# Design review: a minibinder against an Anaerotignum ERCC4 domain-containing protein

The target is an ERCC4 domain-containing protein from Anaerotignum.

Target sequence: MILLEDTRQQAQKHRAKHEWFAAHDVEVVRTKLVVGDYSLPTDQSVCIDTKAGLLEICGNVTQQHRRFVEELDLAKRLGIQLIILCEEDGIAALEDVKHWSNPRLWHSPKALTGEKLYKILKSIEERHGCRFLFCRKADAGQMIVKLLAAGKAMDGERHG

Starting binder sequence: NLEEQFTRVQDRIAKNGGGDSEEIRKELRKLLKEAKKESKKDKNSTKLKAYIALLEFLLRLLAQ

Predicted structure:
Amino acid sequence: MILLEDTRQQAQKHRAKHEWFAAHDVEVVRTKLVVGDYSLPTDQSVCIDTKAGLLEICGNVTQQHRRFVEELDLAKRLGIQLIILCEEDGIAALEDVKHWSNPRLWHSPKALTGEKLYKILKSIEERHGCRFLFCRKADAGQMIVKLLAAGKAMDGERHG
Amino acid sequence: NLEEQFTRVQDRIAKNGGGDSEEIRKELRKLLKEAKKESKKDKNSTKLKAYIALLEFLLRLLAQ
Repeated sequence: MILLEDTRQQAQKHRAKHEWFAAHDVEVVRTKLVVGDYSLPTDQSVCIDTKAGLLEICGNVTQQHRRFVEELDLAKRLGIQLIILCEEDGIAALEDVKHWSNPRLWHSPKALTGEKLYKILKSIEERHGCRFLFCRKADAGQMIVKLLAAGKAMDGERHG
Repeated sequence: NLEEQFTRVQDRIAKNGGGDSEEIRKELRKLLKEAKKESKKDKNSTKLKAYIALLEFLLRLLAQ
């Protein structure tokens, strides 16, 4: 299996994923991608953008909001289903974000609560067409391959 | 060098907001032709196979 990895993915920050890929006969080709961090060369109808956790997502939807939604809109315009795969241990689905205790609240009263973050992420899914999925950090490599192999059919959607 | 050209074209696509142009399509066709030529010289290159597949996908995408 050949997997494309965006050149912005630094290998030492994604070692567990690379170890999983090597152990499971996944050959990684590094190249610049138009959107996201991972895709298949033969079917780019789905693309994966990984986030190191909910703290990174908080930054994306506050300080980096314009840049973040520009990538989502680009994917939507290109007909690419962009999946935001958040590597947060203890969160299995978007609904669980409502109960997430943001550790930054103890040092910053402006930091997002889990309830506010959940509402923001739901709104982003509705307005910009991405999907927020979650996995443990140790499972990210397997999840990337699983999601890309399923393609748009994993959604069960027949919208276009 | 082929990789650098891929990066430049993909950056142009992103700067145009996913908008296509005849110039971008022409550049993609040129890169595809060059990648296929290199693939005939090194038919076991997984990297060249991946670039060819990506270029073909981008051309289909922008033709819509």

All structures, and all verdicts on whether binding rises, falls or holds, are computed rather than measured.

## Q10E and A50F

The first variant pairs Q10E with A50F, which sharply weakens predicted affinity for the target. In the starting binder, Q10 on helix 1 hydrogen bonds to the backbone of target K32 and L33 and rests against V34, while A50 on helix 3 sits against target V29. The variant has no reliable modelled placement, so neither the added charge nor the added bulk can be singled out. Both replacements are dropped.

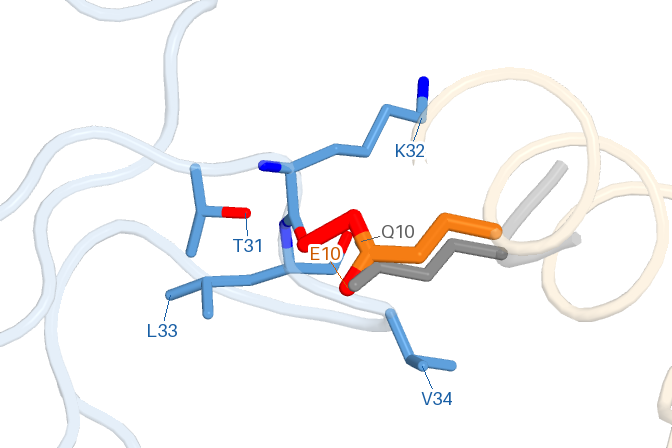
Q10E near target T31, K32, L33 and V34, with the old side chain in gray, the new one in orange and target residues in blue. The close-ups each come from a single predicted structure, whose polar contacts are dashed; some don't hold up in repeat predictions, and the text doesn't count them.

## A50Q

In terms of predicted binding, A50Q makes the binder far inferior to the starting design. A longer, polar side chain replaces the methyl group that meets target V29, and no trustworthy complex emerges. Helix 3 may lie too close to the target here to admit glutamine. The starting design stays.

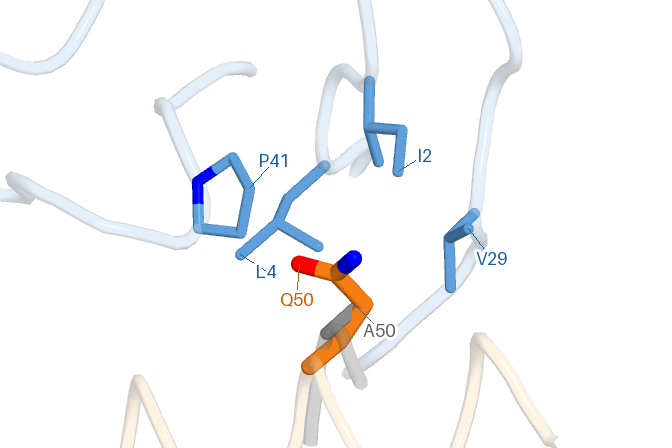
A50Q with target I2, L4, V29 and P41.

## L54M

The L54M variant's modelled grip on the target is tighter than before. Leucine at this helix 3 position touches target L4 and Q44; methionine keeps both and also reaches T31 and P41. Its unbranched, flexible side chain probably follows this partly nonpolar surface more closely.

Elsewhere, binder F57 gains contact with target D43 and S45, while binder Q10 loses its hydrogen bond and packing with target L33. The variant becomes the best design so far, and M54 is carried forward.

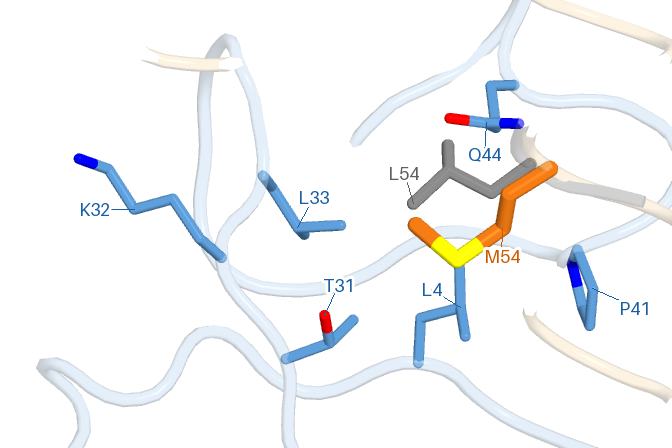
L54M among target L4, T31, K32, L33, P41 and Q44.

## F57L

When binding is computed for F57L, the replacement hurts badly. The phenylalanine on helix 3 lies along the target loop of D43, Q44 and S45, whereas leucine only grazes target L78 and I80. Binder L58 picks up target V34, but binder T46 loses its hydrogen bond to target E27, and binder A50 and A53 part from target V29 and P41, respectively. The broad ring appears to help seat the whole helix, and F57 is retained.

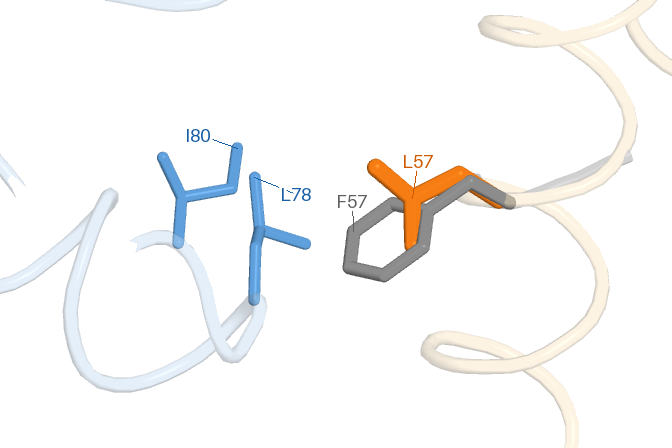
F57L beside target L78 and I80, with the old binder overlaid on the new pose.

## Q10Y

The Q10Y variant is predicted to be a worse binder than the best design so far. Tyrosine lies against target K32, L33 and V34 and hydrogen bonds to Q44, but gives up glutamine's bond to the K32 backbone. Binder T7 also loses target K32, and binder M54 loses target Q44. The ring's new contacts seem not to repay what it disturbs, so Q10 stays.

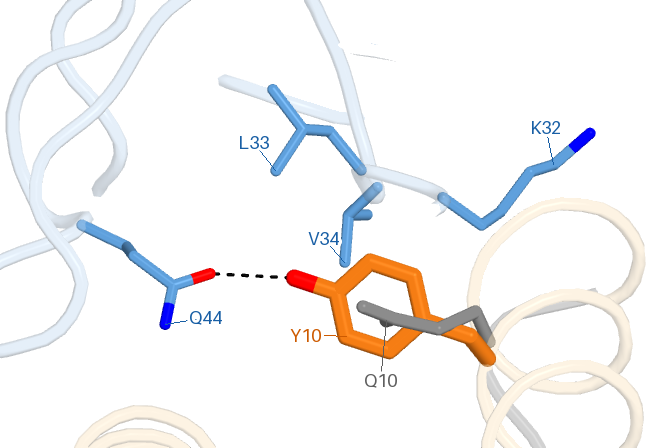
Q10Y with target K32, L33, V34 and Q44.

## A50Q in the M54 design

With M54 in place, A50Q greatly weakens predicted affinity. As before, exchanging the alanine that meets target V29 leaves no dependable bound structure. Methionine one helical turn away evidently does not make up for the larger side chain, and A50 is kept.

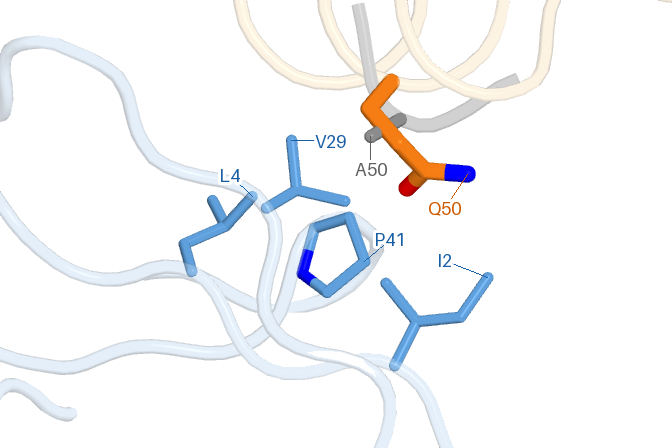
A50Q near target I2, L4, V29 and P41.

## E3L and M54G

For binding the target, E3L with M54G is expected to be far inferior to the best design so far. On helix 1, binder E3 only brushes target R30, and its leucine successor settles against target T31. Glycine at binder position 54 keeps just a trace of contact with target P41 and Q44 and none with L4 or T31, while binder F57 loses target D43. Removing the methionine side chain is the likelier cause, although the pair does not isolate it. Neither replacement is kept.

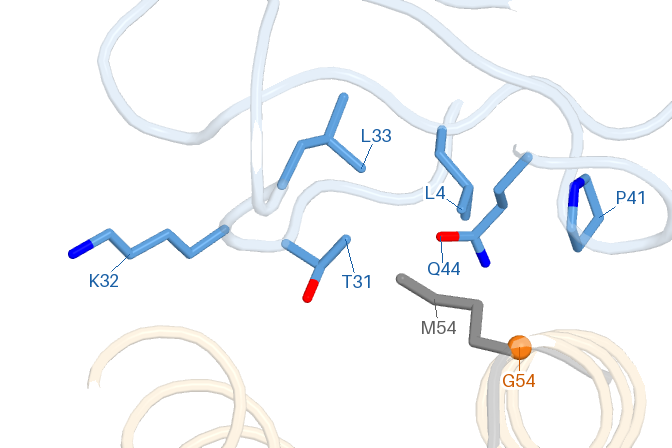
M54G among target L4, T31, K32, L33, P41 and Q44.

## Q10Y and M54Y

With Q10Y and M54Y together, the predicted grip is much looser than before. The binder cannot be placed with confidence, so the fate of its bond to the target K32 backbone and its packing around target L4 and P41 is unknown. Q10Y alone costs less, which suggests that a rigid ring fits poorly where methionine can bend. Both are discarded.

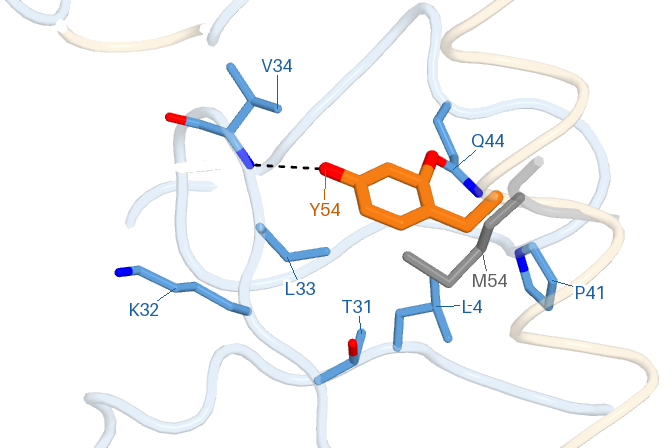
M54Y with target L4, T31, K32, L33, V34, P41 and Q44.

## A50G and M54E

Evaluated together, A50G and M54E hurt computed binding. Binder G50 only skims target V29 and T31. Binder E54 touches target L33 and hydrogen bonds to Q44, but lacks methionine's contacts with L4, T31 and P41.

Contacts shift along helix 3. Binder T46 loses target I2 and its bond to target E27, binder A53 trades target T42 for a backbone bond to Q44, and binder F57 and L58 reach target I80 and V34, respectively. These gains apparently fall short of the lost packing, and the pair is dropped.

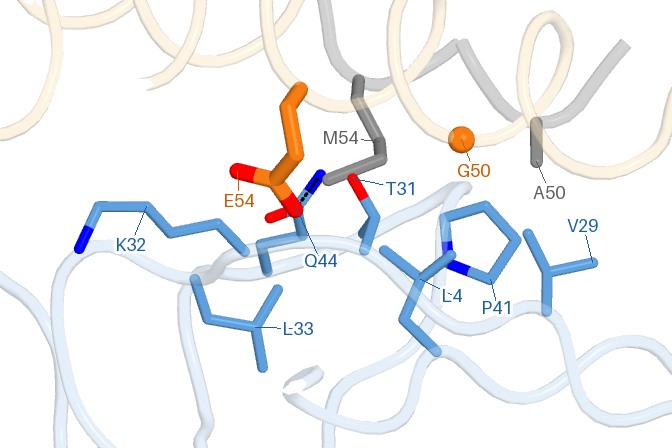
M54E and A50G with target L4, V29, T31, K32, L33, P41 and Q44.

## T46A and F57Y

Against this target, the variant with T46A and F57Y is modelled as a worse binder than the best design so far. Alanine at position 46 on helix 3 still touches target E27, but cannot make threonine's hydrogen bond to it and no longer reaches target I2. Binder Y57 stays against target D43 and Q44 and hydrogen bonds to the S45 backbone, while binder K47 gains target V29. Losing the threonine contacts is a plausible cause, but tyrosine may share the blame. Neither goes forward.

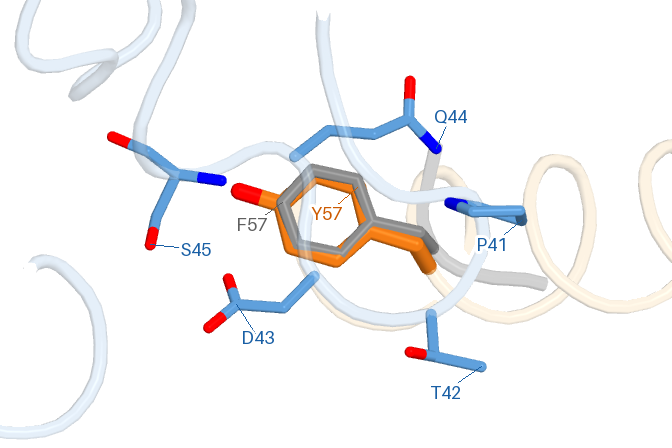
F57Y beside target P41, T42, D43, Q44 and S45.

## D11N and L61F

The combination of D11N and L61F greatly improves predicted affinity. Near the end of helix 3, leucine touches only target L78, whereas phenylalanine spreads across S45, L78, G79 and I80. On helix 1, asparagine gives up aspartate's salt bridge to target K32 and hardly meets that residue. Binder Y51 gains a hydrogen bond to target T31, binder L58 meets target Q44, and contact with target T42 passes from binder A53 to F57.

Wider coverage of a largely nonpolar patch is an appealing explanation, but neither replacement is tested alone, so the credit belongs to the pair. Both are carried forward in the best design so far.

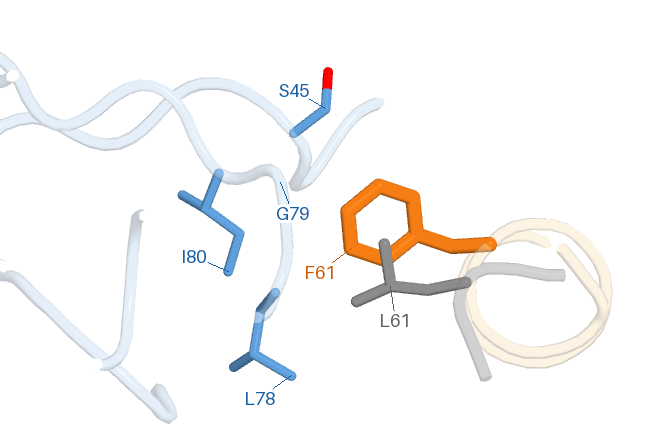
L61F with target S45, L78, G79 and I80.

## F6L and F57W

In terms of modelled binding, F6L with F57W is inferior to the best design so far. Binder F6 on helix 1 lightly touches target T31 and K32, and leucine has no lasting contact. Tryptophan covers the same target stretch as F57, T42 through S45. However, binder Y51 loses its bond to target T31, and binder L58 and F61 lose target Q44 and S45, respectively. This variant alone cannot apportion the loss, and it is set aside.

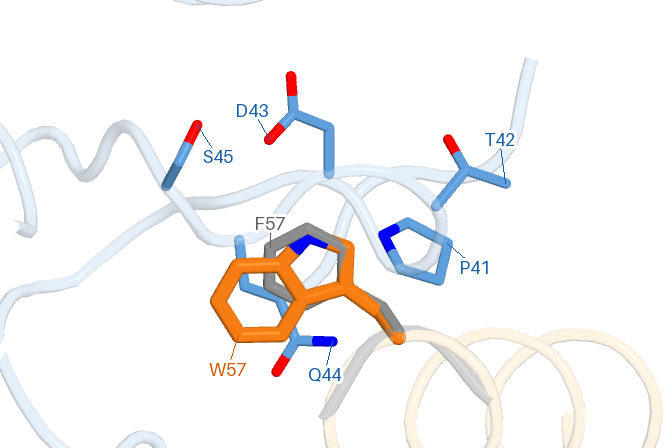
F57W beside target P41, T42, D43, Q44 and S45.

## K15A and E27L

With the binder replacements K15A and E27L, the expected grip is about as tight as before. These positions, on helices 1 and 2 respectively, make no persistent contact with the target before or after, which probably explains why removing their charges matters little. The best design so far is unchanged.

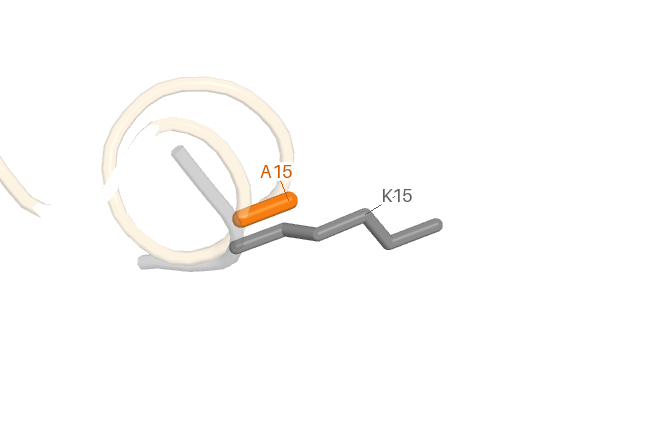
K15A on the binder, with no target residue near enough to draw.

## F57W and L58D

Binding is computed for F57W with L58D, and the pair hurts it severely. Binder W57 holds target D43, Q44 and S45 but not T42, and aspartate at the next helix 3 position scarcely reaches target Q44, where leucine had rested. Binder M54 loses its packing and backbone hydrogen bond with Q44, and binder F61 loses target S45. New contacts from binder A53 to target T42 and binder L62 to target L78 do not compensate. Disruption around Q44 is a likely cause, and the pair is rejected.

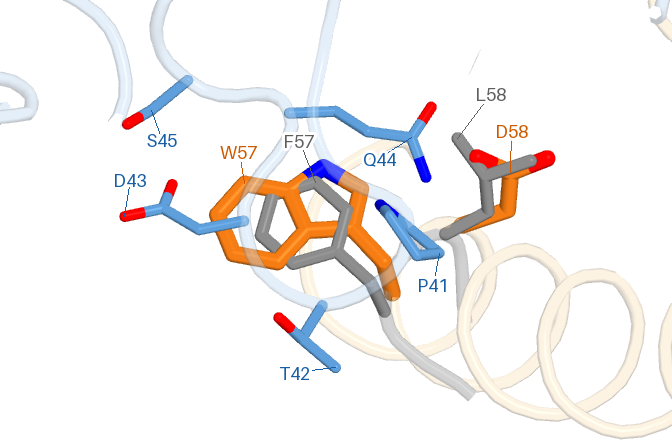
F57W and L58D with target P41, T42, D43, Q44 and S45.

## F57W

The variant with F57W alone is predicted to bind about as well as the best design so far. Tryptophan keeps the contacts with target T42 through S45, although binder L58 loses target Q44 and binder F61 loses target S45 and G79. A larger aromatic ring thus seems tolerable, which points to F6L and L58D, alone or in concert with tryptophan, as the liabilities in the earlier pairs. F57 stays.

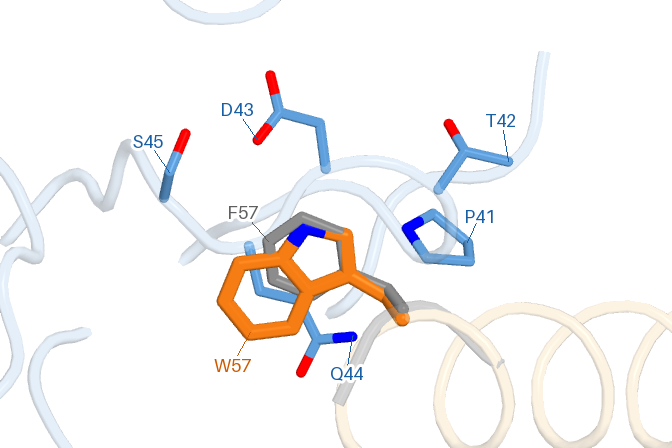
F57W along target residues P41 to S45.

## A50G

On its own, A50G markedly weakens predicted affinity. Alanine's packing against target V29 gives way to faint contact with L4, V29 and T31, and the backbone hydrogen bond between binder M54 and target P41 disappears. The methyl group probably fills a small space, and glycine's flexibility may also loosen the helix. A50 is retained.

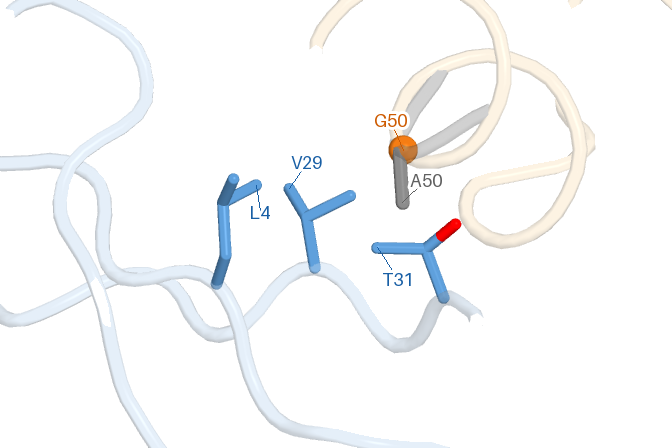
A50G near target L4, V29 and T31, with the old binder overlaid on the new pose.

## K40A and F57W

For binding the target, K40A with F57W is expected to be roughly on par with the best design so far. Binder position 40, on helix 2, has no stable target contact as lysine or alanine. Tryptophan again covers target T42 through S45, with the same losses at binder L58 and F61 as when it appears alone. K40A therefore looks neutral, and neither replacement is adopted.

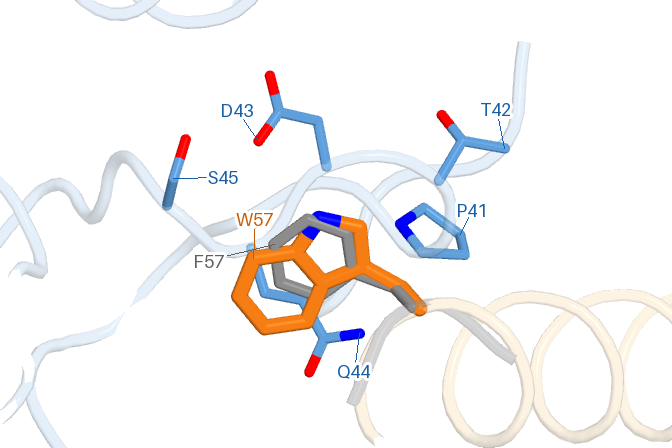
F57W with target P41, T42, D43, Q44 and S45.

## L58D

The L58D variant's predicted grip is far looser than before. Leucine's packing against target Q44 dwindles to a glancing touch, while binder A53 gains target T42. These small changes do not fully explain so large a drop; the cost of shielding a charge from water, or aspartate's poor fit to helices, may contribute. L58D is damaging even without F57W, and L58 stays.

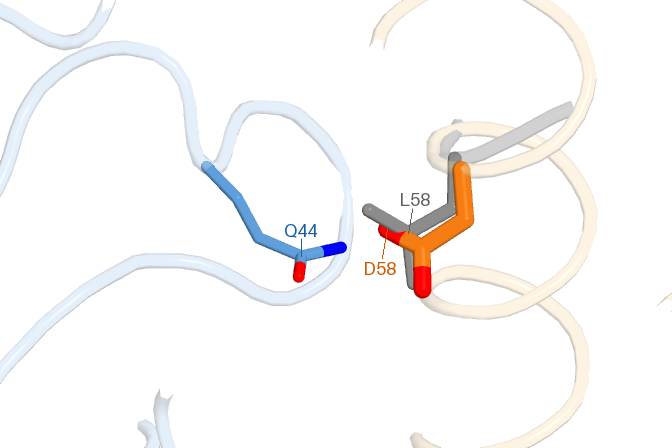
L58D beside target Q44.

## The design with D11N, L54M and L61F

The best design overall carries D11N, L54M and L61F, and is predicted to bind far better than the starting design, with a confidently modelled interface.

Final binder sequence: NLEEQFTRVQNRIAKNGGGDSEEIRKELRKLLKEAKKESKKDKNSTKLKAYIAMLEFLLRFLAQ

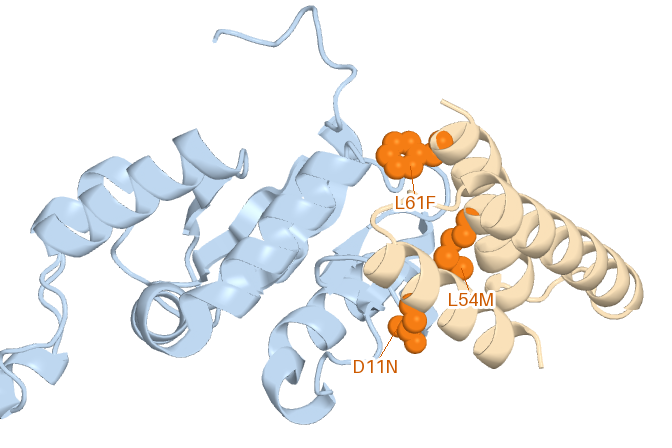
The whole final complex, with the target in pale blue, the binder in pale orange and the side chains that differ from the start as orange spheres.

## What this target wants from a binder

The predictions favor an interface carried mainly by helix 3. Position 50 suits alanine against target V29, since both glycine and glutamine fare much worse. Position 54 suits flexible, nonpolar methionine, which spans target L4, T31, P41 and Q44; glycine, glutamate and tyrosine appear there only in losing pairs. Position 57 calls for an aromatic ring along target T42 to S45, with phenylalanine and tryptophan about equal and leucine far behind. Position 58 favors leucine over aspartate beside target Q44. Phenylalanine at 61 covers target S45 and L78 to I80, with the caveat that its benefit is seen only alongside D11N.

Polar contacts border this core: binder Q10 bonds to the target K32 backbone, binder T46 to target E27, and binder Y51 to target T31. On helix 1, T7 adds packing with target K32 and I13 with target V34 and L78, and F6 seems worth keeping despite its light contact. The salt bridge from binder position 11 appears dispensable, and removing charges at binder positions 15, 27 and 40 offers no evident gain. The predictions argue against tyrosine at 10 and, most strongly, against resizing A50, giving up the ring at 57 or placing aspartate at 58.